The target is a RelE/ParE family toxin of a type II toxin-antitoxin system from Actinomycetes, or possibly one domain of it.

Target sequence: MTPKKGLVARPLKSSEFAIEHVTSQAVTGWRDIVATQKSSAADAWNRLTKAPNQSDPKCHQLKGQLATIVRDGVEHDQWQYELSGGARIWFYIEGGTVKIVHVFTRHPNQTK

Starting nanobody, numbered sequentially along its chain: EVQLVESGGGLVQAGGSLRLSCVASGITISGHLLAWYRQPPGNERDWVATIKDSDAEYADSVKGRFTVSRDNAKNTLYLQMNSLEPEDTATYYCWDADADIWGQGTLVTVSS

Folding the sequences together gives this model.
């Protein structure tokens, strides 16, 4: 069987984090930002694979009760990454993998 | 069987109020990350509000008018909608991010 030709995926370095969607909303939300905000989605991917757990204005642990999430009985720190244009990704980290829970595909301020 | 069932939708005049309910069965929603989304006629599903325990986030278009809350004893998520506008017309859905389950929706129509 001849191997299929196609786009070449970006490999990850051994020091980089994998990214997974863990909800159906995250699947559709990620697809939508890739389709509508390609450069910002690429920036998000690059940041999340390299330094998802370093605090700065774009990427930080949420506050209050939102600072944690419980998945399958296990408590994790819940983080936010903010894209250019105001879209946001909520995620936690487990075993070297970024687990995307919630992707806000539409800027909350619709008036710009 | 696990399901979420929304109710409380209907026709209301602009400036009016409605309270939506989302009753969970087959799962306990206490401690879960929960959200409301809405789908205007002919449009994509838009984020409205997210809550975990007592901490909530809102889309800018509804901030100050809508309040999300929960009653763990009744296993129910609520959305109080005040100062309704015609642009709030949509089918409203609840989502449990932890269980990755959506309700079937309740229609809200706001007439001018």
């Amino acid at each position: 069987m001849t191997p299929k030709k196609g786009l070449v995926a970006r490999p990850l370095k051994s020091s980089e984090f994998a990214i997974e969607h863990v909800t159906s909303q995250a699947v559709t939300g990620w697809r939508d930002i890739v389709a509508t905000q390609k450069s910002s989605a690429a920036d998000a991917w690059n940041r999340l694979t390299k330094a998802p757990n370093q605090s700065d204005p774009k990427c930080h642990q949420l506050k209050g009760q939102l600072a944690t999430i419980v998945r399958d009985g296990v408590e994790h720190d819940q983080w936010q990454y903010e894209l250019s244009g105001g879209a946001r990704i909520w995620f936690y980290i487990e075993g070297g993998t970024v687990k995307i829970v919630h992707v806000f595909t539409r800027h909350p301020n619709q008036t710009k | 069987e696990v399901q979420l069932v929304e109710s409380g939708g209907g026709l209301v005049q602009a400036g009016g109020s409605l309270r939506l309910s989302c009753v969970a069965s087959g799962i306990t929603i206490s401690g879960h990350l929960l959200a409301w989304y809405r789908q205007p006629p002919g449009n994509e599903r838009d984020w409205v509000a997210t809550i975990k325990d007592s901490d909530a986030e809102y889309a800018d278009s509804v901030k100050g008018r809508f309040t999300v809350s929960r009653d763990n004893a009744k296993n129910t998520l609520y959305l109080q909608m005040n100062s309704l506008e015609p642009e709030d017309t949509a089918t409203y859905y609840c989502w449990d991010a932890d269980a990755d389950i959506w309700g079937q929706g309740t229609l809200v129509t706001v007439s001018s």

All structures and binding effects here were computed rather than measured, so experiments might disagree with them.

The first candidate carried Thr50→Ile/Asp100→Glu and was expected to be a weaker binder than the starting design. The nanobody's Thr50, in CDR2, had rested against the target's Trp90 and His102. Its Asp100, in CDR3, had lain against target Thr23 and Ser24, hydrogen-bonding to the latter's backbone and side chain. The edited nanobody could not be placed reliably, so its contacts were unknown.

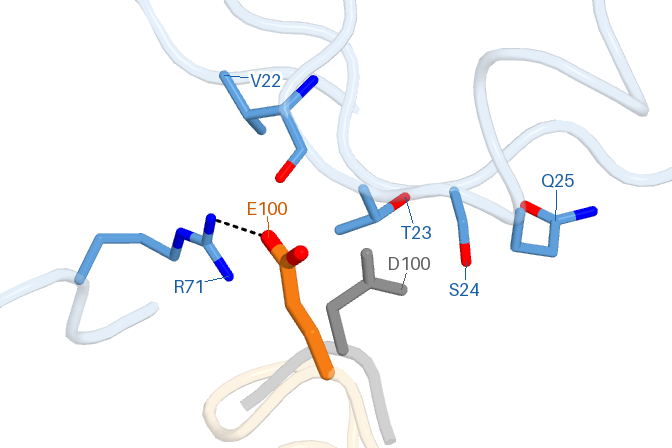
Asp100→Glu near Thr23, Ser24 and Gln25, with the old side chain gray, the new one orange and the target's residues blue. These views use one predicted model apiece and draw its polar contacts as dashes; the text follows the consensus of the predictions, so the two can differ.

With Ala97→Leu/Asp100→Glu, predicted affinity fell. Ala97, in CDR3, had hydrogen-bonded through its backbone to the target's Arg71, something leucine could in principle also do, but no dependable complex emerged. Glutamate keeps aspartate's charge while reaching one carbon farther, which may have spoiled the fit at target Ser24.

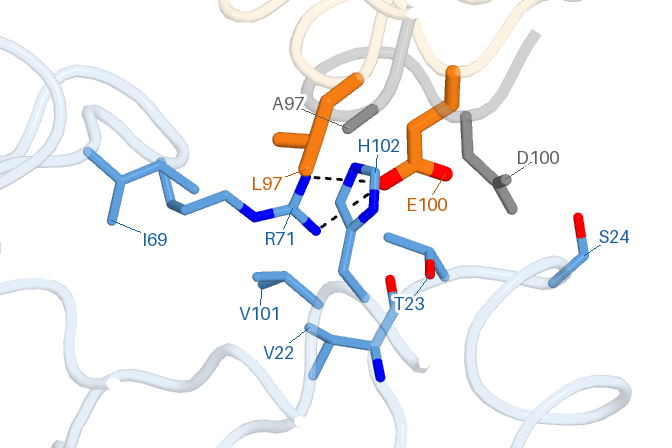
Asp100→Glu/Ala97→Leu with target Thr23, Ser24, Arg71 and His102.

Glu57→Asn/Asp100→Glu greatly reduced predicted binding. In CDR2, Glu57 had formed a salt bridge with the target's Arg88 and leaned on its Trp90. Short, neutral asparagine cannot make that bridge, although the binding mode was uncertain and the loss could not be divided between the edits.

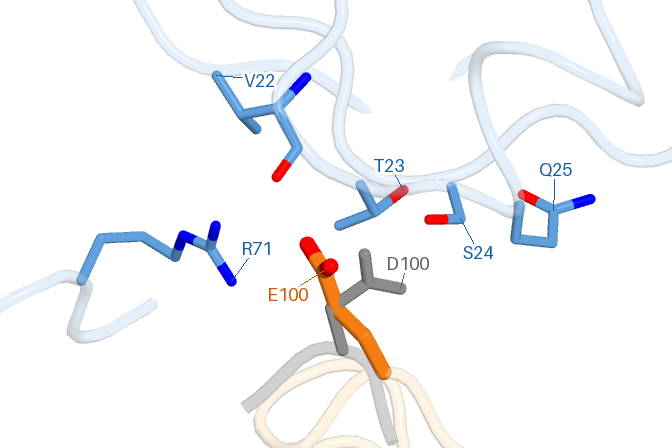
Asp100→Glu beside target Thr23, Ser24 and Arg71.

Asp53→Asn/Asp100→Asn was expected to hurt badly. Asp53, in CDR2, had lain against the target's Gln65. Both edits removed a negative charge with little change in shape, and the nanobody no longer had a well-defined position on the target.

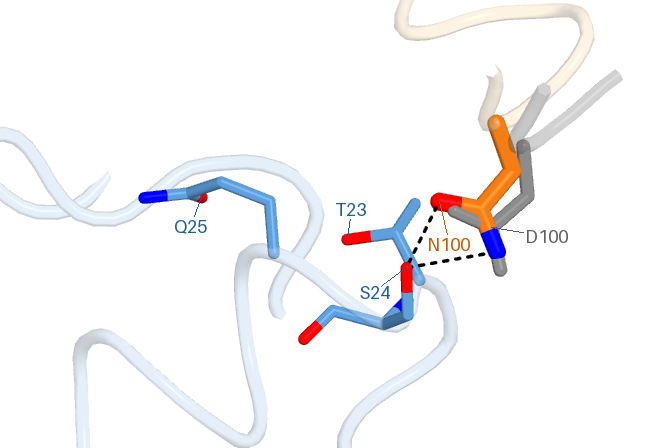
Asp100→Asn with target Thr23, Ser24 and Gln25.

For Asp100→Asn alone, predicted affinity fell steeply, again without a trustworthy complex. This edit was therefore sufficient for a large loss. The target's Ser24 lies at the start of a helix, where exposed backbone NH groups often favor a carboxylate, and a neutral amide was probably a poor substitute.

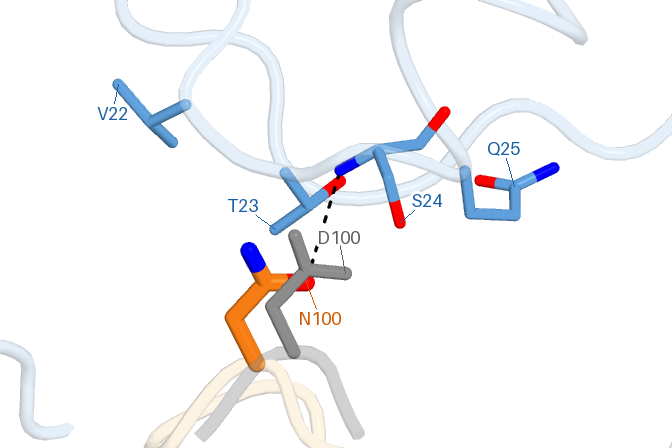
Asp100→Asn next to target Val22, Thr23, Ser24 and Gln25.

The candidate with Glu57→Leu/Asp100→Thr was expected to be a much weaker binder. It gave up both the carboxylate paired with target Arg88 and the one bonded to target Ser24. Leucine might suit the target's Trp90 and threonine can hydrogen-bond, but the placement was too doubtful to show either.

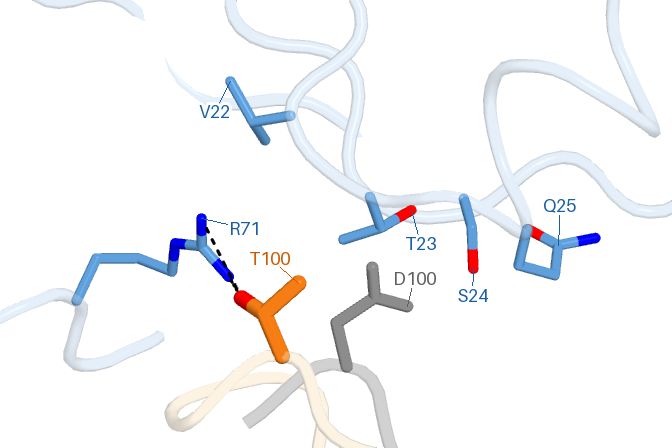
Asp100→Thr among target Thr23, Ser24, Gln25 and Arg71.

Predicted binding was sharply reduced by Thr50→Arg. A small side chain against the target's Trp90 and His102 became a long, positive one. Crowding, or repulsion from the nearby target Arg88, was a plausible cause, though no reliable structure was available to check.

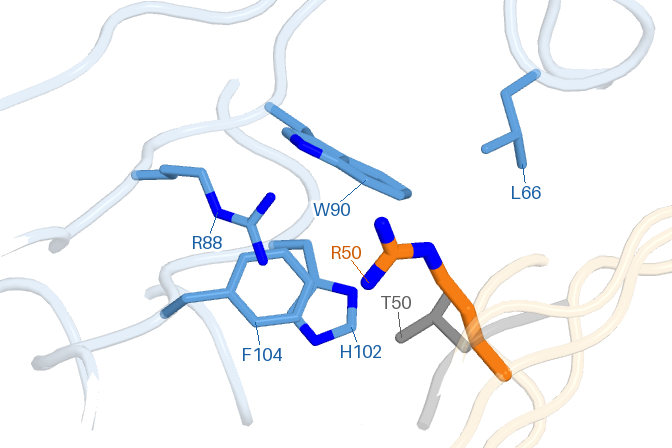
Thr50→Arg with target Arg88, Trp90, His102 and Phe104.

Ser54→Asn/Ala97→Tyr was expected to hurt considerably. Ser54, in CDR2, had only grazed the target's Gln65, whereas Ala97 had been bonded to its Arg71. An aromatic ring may have been too bulky in place of alanine, but the complex was uncertain and neither edit was tried alone.

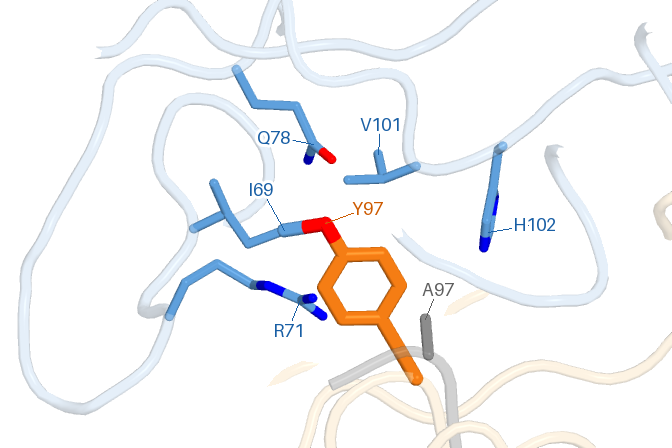
Ala97→Tyr near target Ile69, Arg71, Val101 and His102.

With Asp53→Glu/Ser54→Thr, predicted affinity rose. Glu53 lay against the target's Gln65 as aspartate had, and Thr54, like serine, hardly reached it. Each edit added a carbon while keeping the polar group, and the contacts did not explain the gain. Both were carried forward in the best design so far.

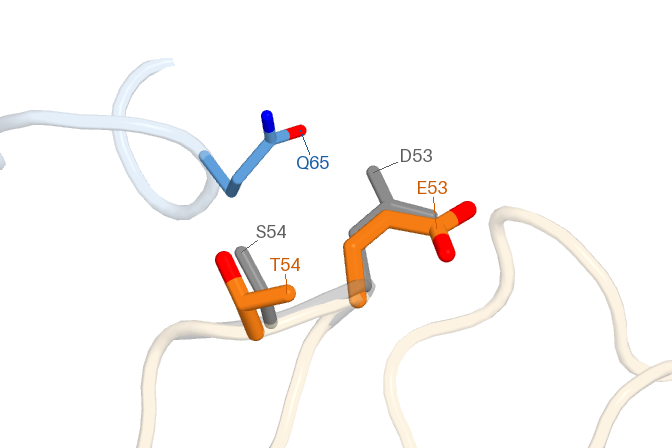
Asp53→Glu/Ser54→Thr beside target Gln65.

On that background, Asp98→Leu/Asp100→Asn made for a far weaker predicted binder, with no settled binding mode. Asp98, in CDR3, had made a backbone hydrogen bond to the target's Arg71. Since Asp100→Asn had already been very costly alone, this candidate revealed little about leucine.

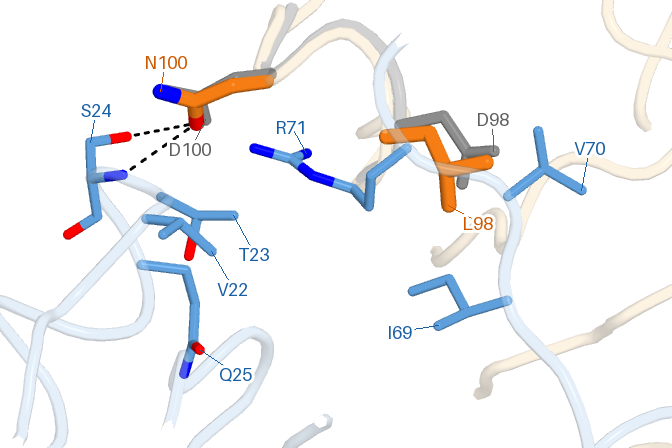
Asp100→Asn/Asp98→Leu with target Thr23, Ser24, Val70 and Arg71.

Asp55→Asn reduced predicted binding. The side chain of this CDR2 aspartate had hydrogen-bonded to the backbone of target Gln65. Asparagine still touched target Gln65 and Leu66, but bonded to Gln65 through its own backbone instead. The nanobody's Thr54 gained hydrogen bonds to Gln65, while its Lys52 lost one to target Thr68. The carboxylate appeared to support a better arrangement of the loop.

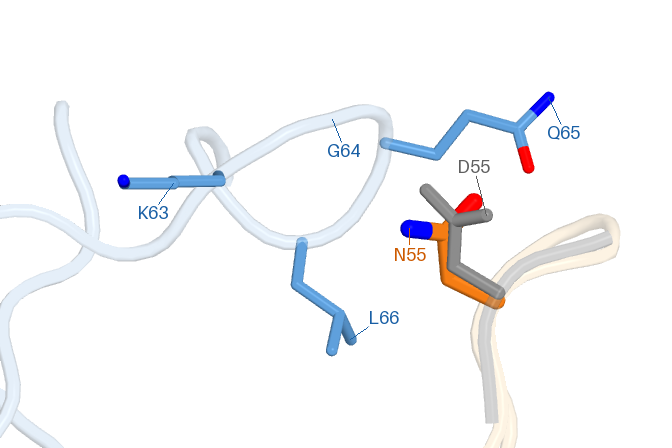
Asp55→Asn by target Lys63, Gly64, Gln65 and Leu66.

Predicted affinity fell a long way with Leu33→Tyr/Ala97→Arg. Leu33, in CDR1, had been in contact with the target's Trp90, and Ala97 with its Arg71. Both replacements were larger, and arginine added positive charge near a target arginine. Crowding or repulsion remained conjecture, since the nanobody could not be positioned with confidence.

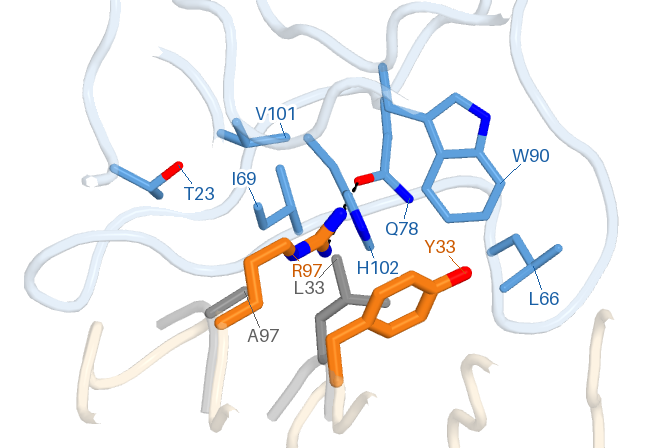
Leu33→Tyr/Ala97→Arg with target Leu66, Ile69, Trp90 and His102.

Glu53→Ser/Asp55→His was expected to hurt. Ser53 kept the contact with target Gln65. His55 touched target Leu66 and bonded to Gln65 through its own backbone, but lacked aspartate's side-chain bond. The nanobody's Lys52 again lost a hydrogen bond to target Thr68, and new contacts from framework Trp47 to target Thr105 and Arg106 apparently did not compensate.

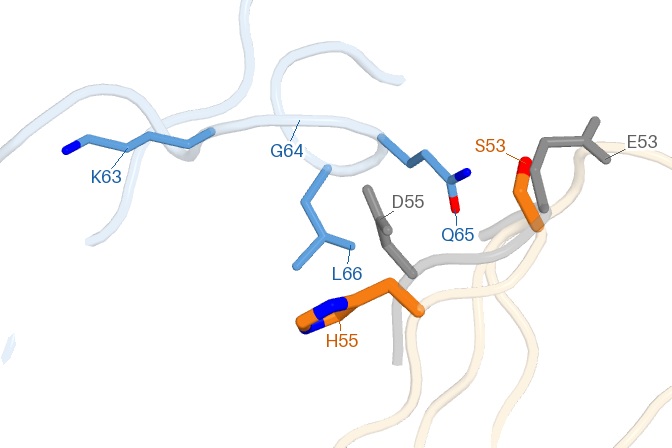
Asp55→His/Glu53→Ser near target Lys63, Gln65 and Leu66.

The candidate bearing Leu33→Ile/Ala97→Ile was expected to be a stronger binder. Where leucine had met the target's Trp90, Ile33 nestled against its Leu66 and Ile69. Ile97 kept the backbone bond to target Arg71 and reached target His102, which the nanobody's Thr50 no longer touched. Its Thr54 also gained hydrogen bonds to target Gln65. Compact, branched hydrocarbons seemed to suit this largely nonpolar surface, though neither edit could be credited separately. Both joined the best design so far.

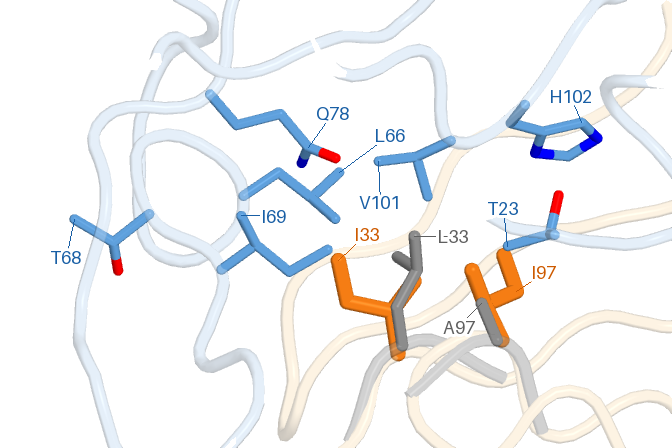
Leu33→Ile/Ala97→Ile against target Leu66, Ile69, Val101 and His102.

Predicted binding was greatly improved by Asp98→Ser. Serine preserved the backbone hydrogen bond to the target's Arg71 and added a side-chain bond to the backbone of its Val70. A hydroxyl can donate a hydrogen bond, as a carboxylate cannot, which may explain its fit along this strand. The edit was kept.

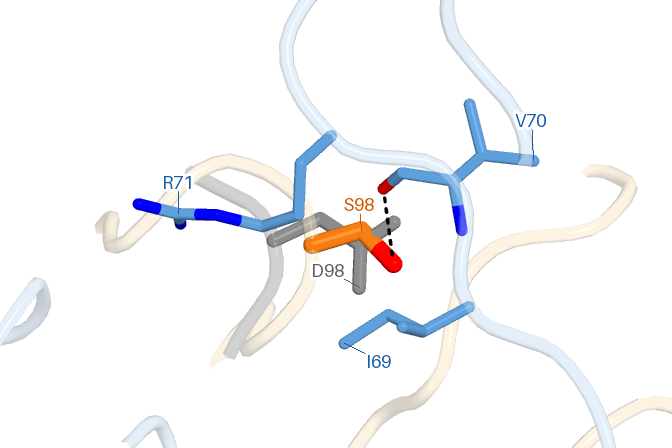
Asp98→Ser alongside target Ile69, Val70 and Arg71.

Ile33→Ser/Ser98→Asn caused a large fall in predicted affinity. Ser33 lost target Leu66 and only brushed Ile69, and the nanobody's Ile97 lost contact with target His102. Asn98 retained serine's bonds to target Val70 and Arg71. The lost hydrophobic packing was thus the likelier cause, although a cost from asparagine could not be excluded.

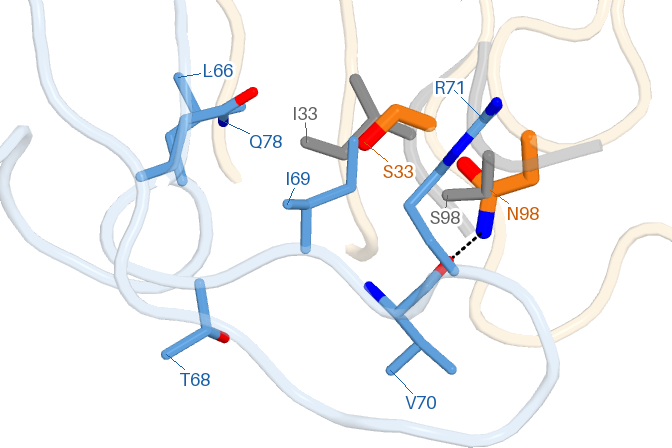
Ser98→Asn/Ile33→Ser with target Leu66, Ile69, Val70 and Arg71.

Asp55→Thr/Glu57→Tyr gave a weaker predicted binder than the best design so far. Thr55 still hydrogen-bonded to target Gln65, but its side chain no longer engaged that residue's backbone. Tyr57 stayed against target Leu66 and reached Pro108 and Gln110, giving up the Trp90 contact and the Arg88 salt bridge. The new contacts seemed not to repay what the carboxylates had provided.

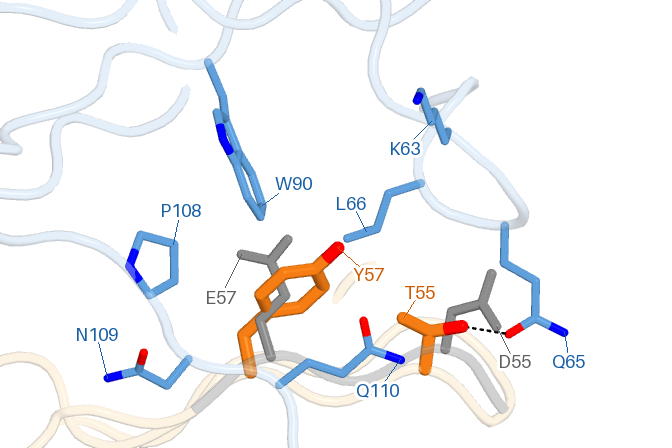
Glu57→Tyr/Asp55→Thr with target Gln65, Leu66, Trp90, Pro108 and Gln110.

Asp100→Tyr was expected to do substantial harm. Aspartate had still been touching target Thr23 and bonding to the backbone of Ser24, whereas the tyrosine variant yielded no credible complex. This fitted the inference that the site needed a side chain both short and negative.

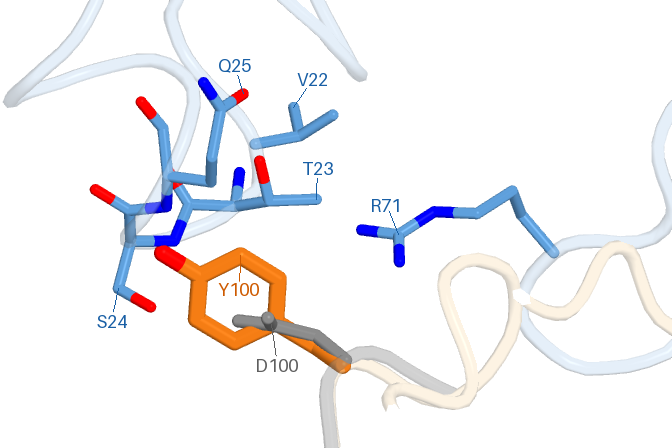
Asp100→Tyr, overlaid on the earlier design's pose, with target Thr23, Ser24, Gln25 and Arg71.

Gly31→Ser left predicted binding essentially unchanged. Both residues at this CDR1 position merely skimmed the target's Val70. Elsewhere, framework Asp46 gained contact and a hydrogen bond with target His107, without evident benefit. Glycine was retained.

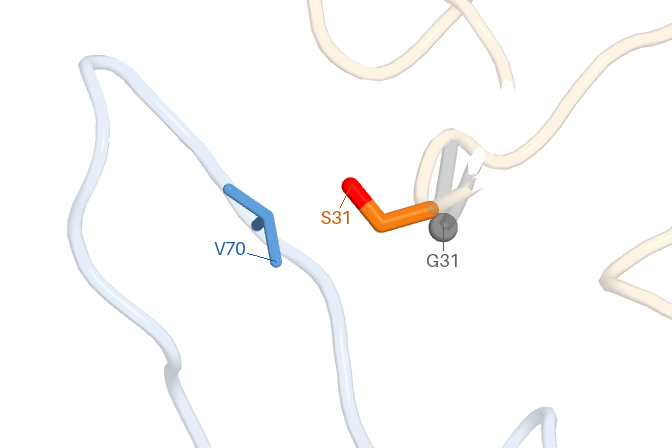
Gly31→Ser near target Val70.

The best design overall combined Leu33→Ile/Asp53→Glu/Ser54→Thr/Ala97→Ile/Asp98→Ser. It had a confidently modelled interface and was expected to be a much stronger binder than the starting nanobody.

Final sequence: EVQLVESGGGLVQAGGSLRLSCVASGITISGHILAWYRQPPGNERDWVATIKETDAEYADSVKGRFTVSRDNAKNTLYLQMNSLEPEDTATYYCWDISADIWGQGTLVTVSS

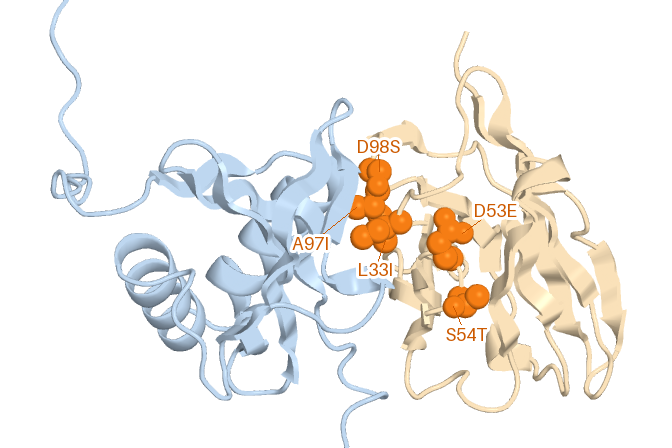
The whole final complex, with the target pale blue, the binder pale orange and side chains that differ from the start shown as orange spheres.

The predictions favored a compact hydrophobic center surrounded by well-placed polar groups. In the binder, that meant Ile33 against target Leu66 and Ile69, Ile97 against target His102, and a small residue, Thr50, against target Trp90. Among the polar positions, the clearest preferences were for Ser98, bonded to the backbone of target Val70, and Asp100, bonded to that of target Ser24. In CDR2 they favored Asp55, with Glu53 and Thr54, at target Gln65 and, less conclusively, Glu57 opposite target Arg88.

Other binder residues carried the interface but were never edited: Lys52 at target Gln65 and Thr68, Tyr37 and Trp95 at target Gln25 and His102, Trp47 at target Phe104, and Trp102 at target Gln25. The like-charge pairing of binder Glu44 with target Asp32 also went untested.

The predictions argued against replacing the binder's Asp100 or Asp55, even with asparagine, and against arginine at position 50. On the weaker evidence of paired edits, they also disfavored tyrosine or arginine at 97, tyrosine or serine at 33, and losing the negative charge at 57.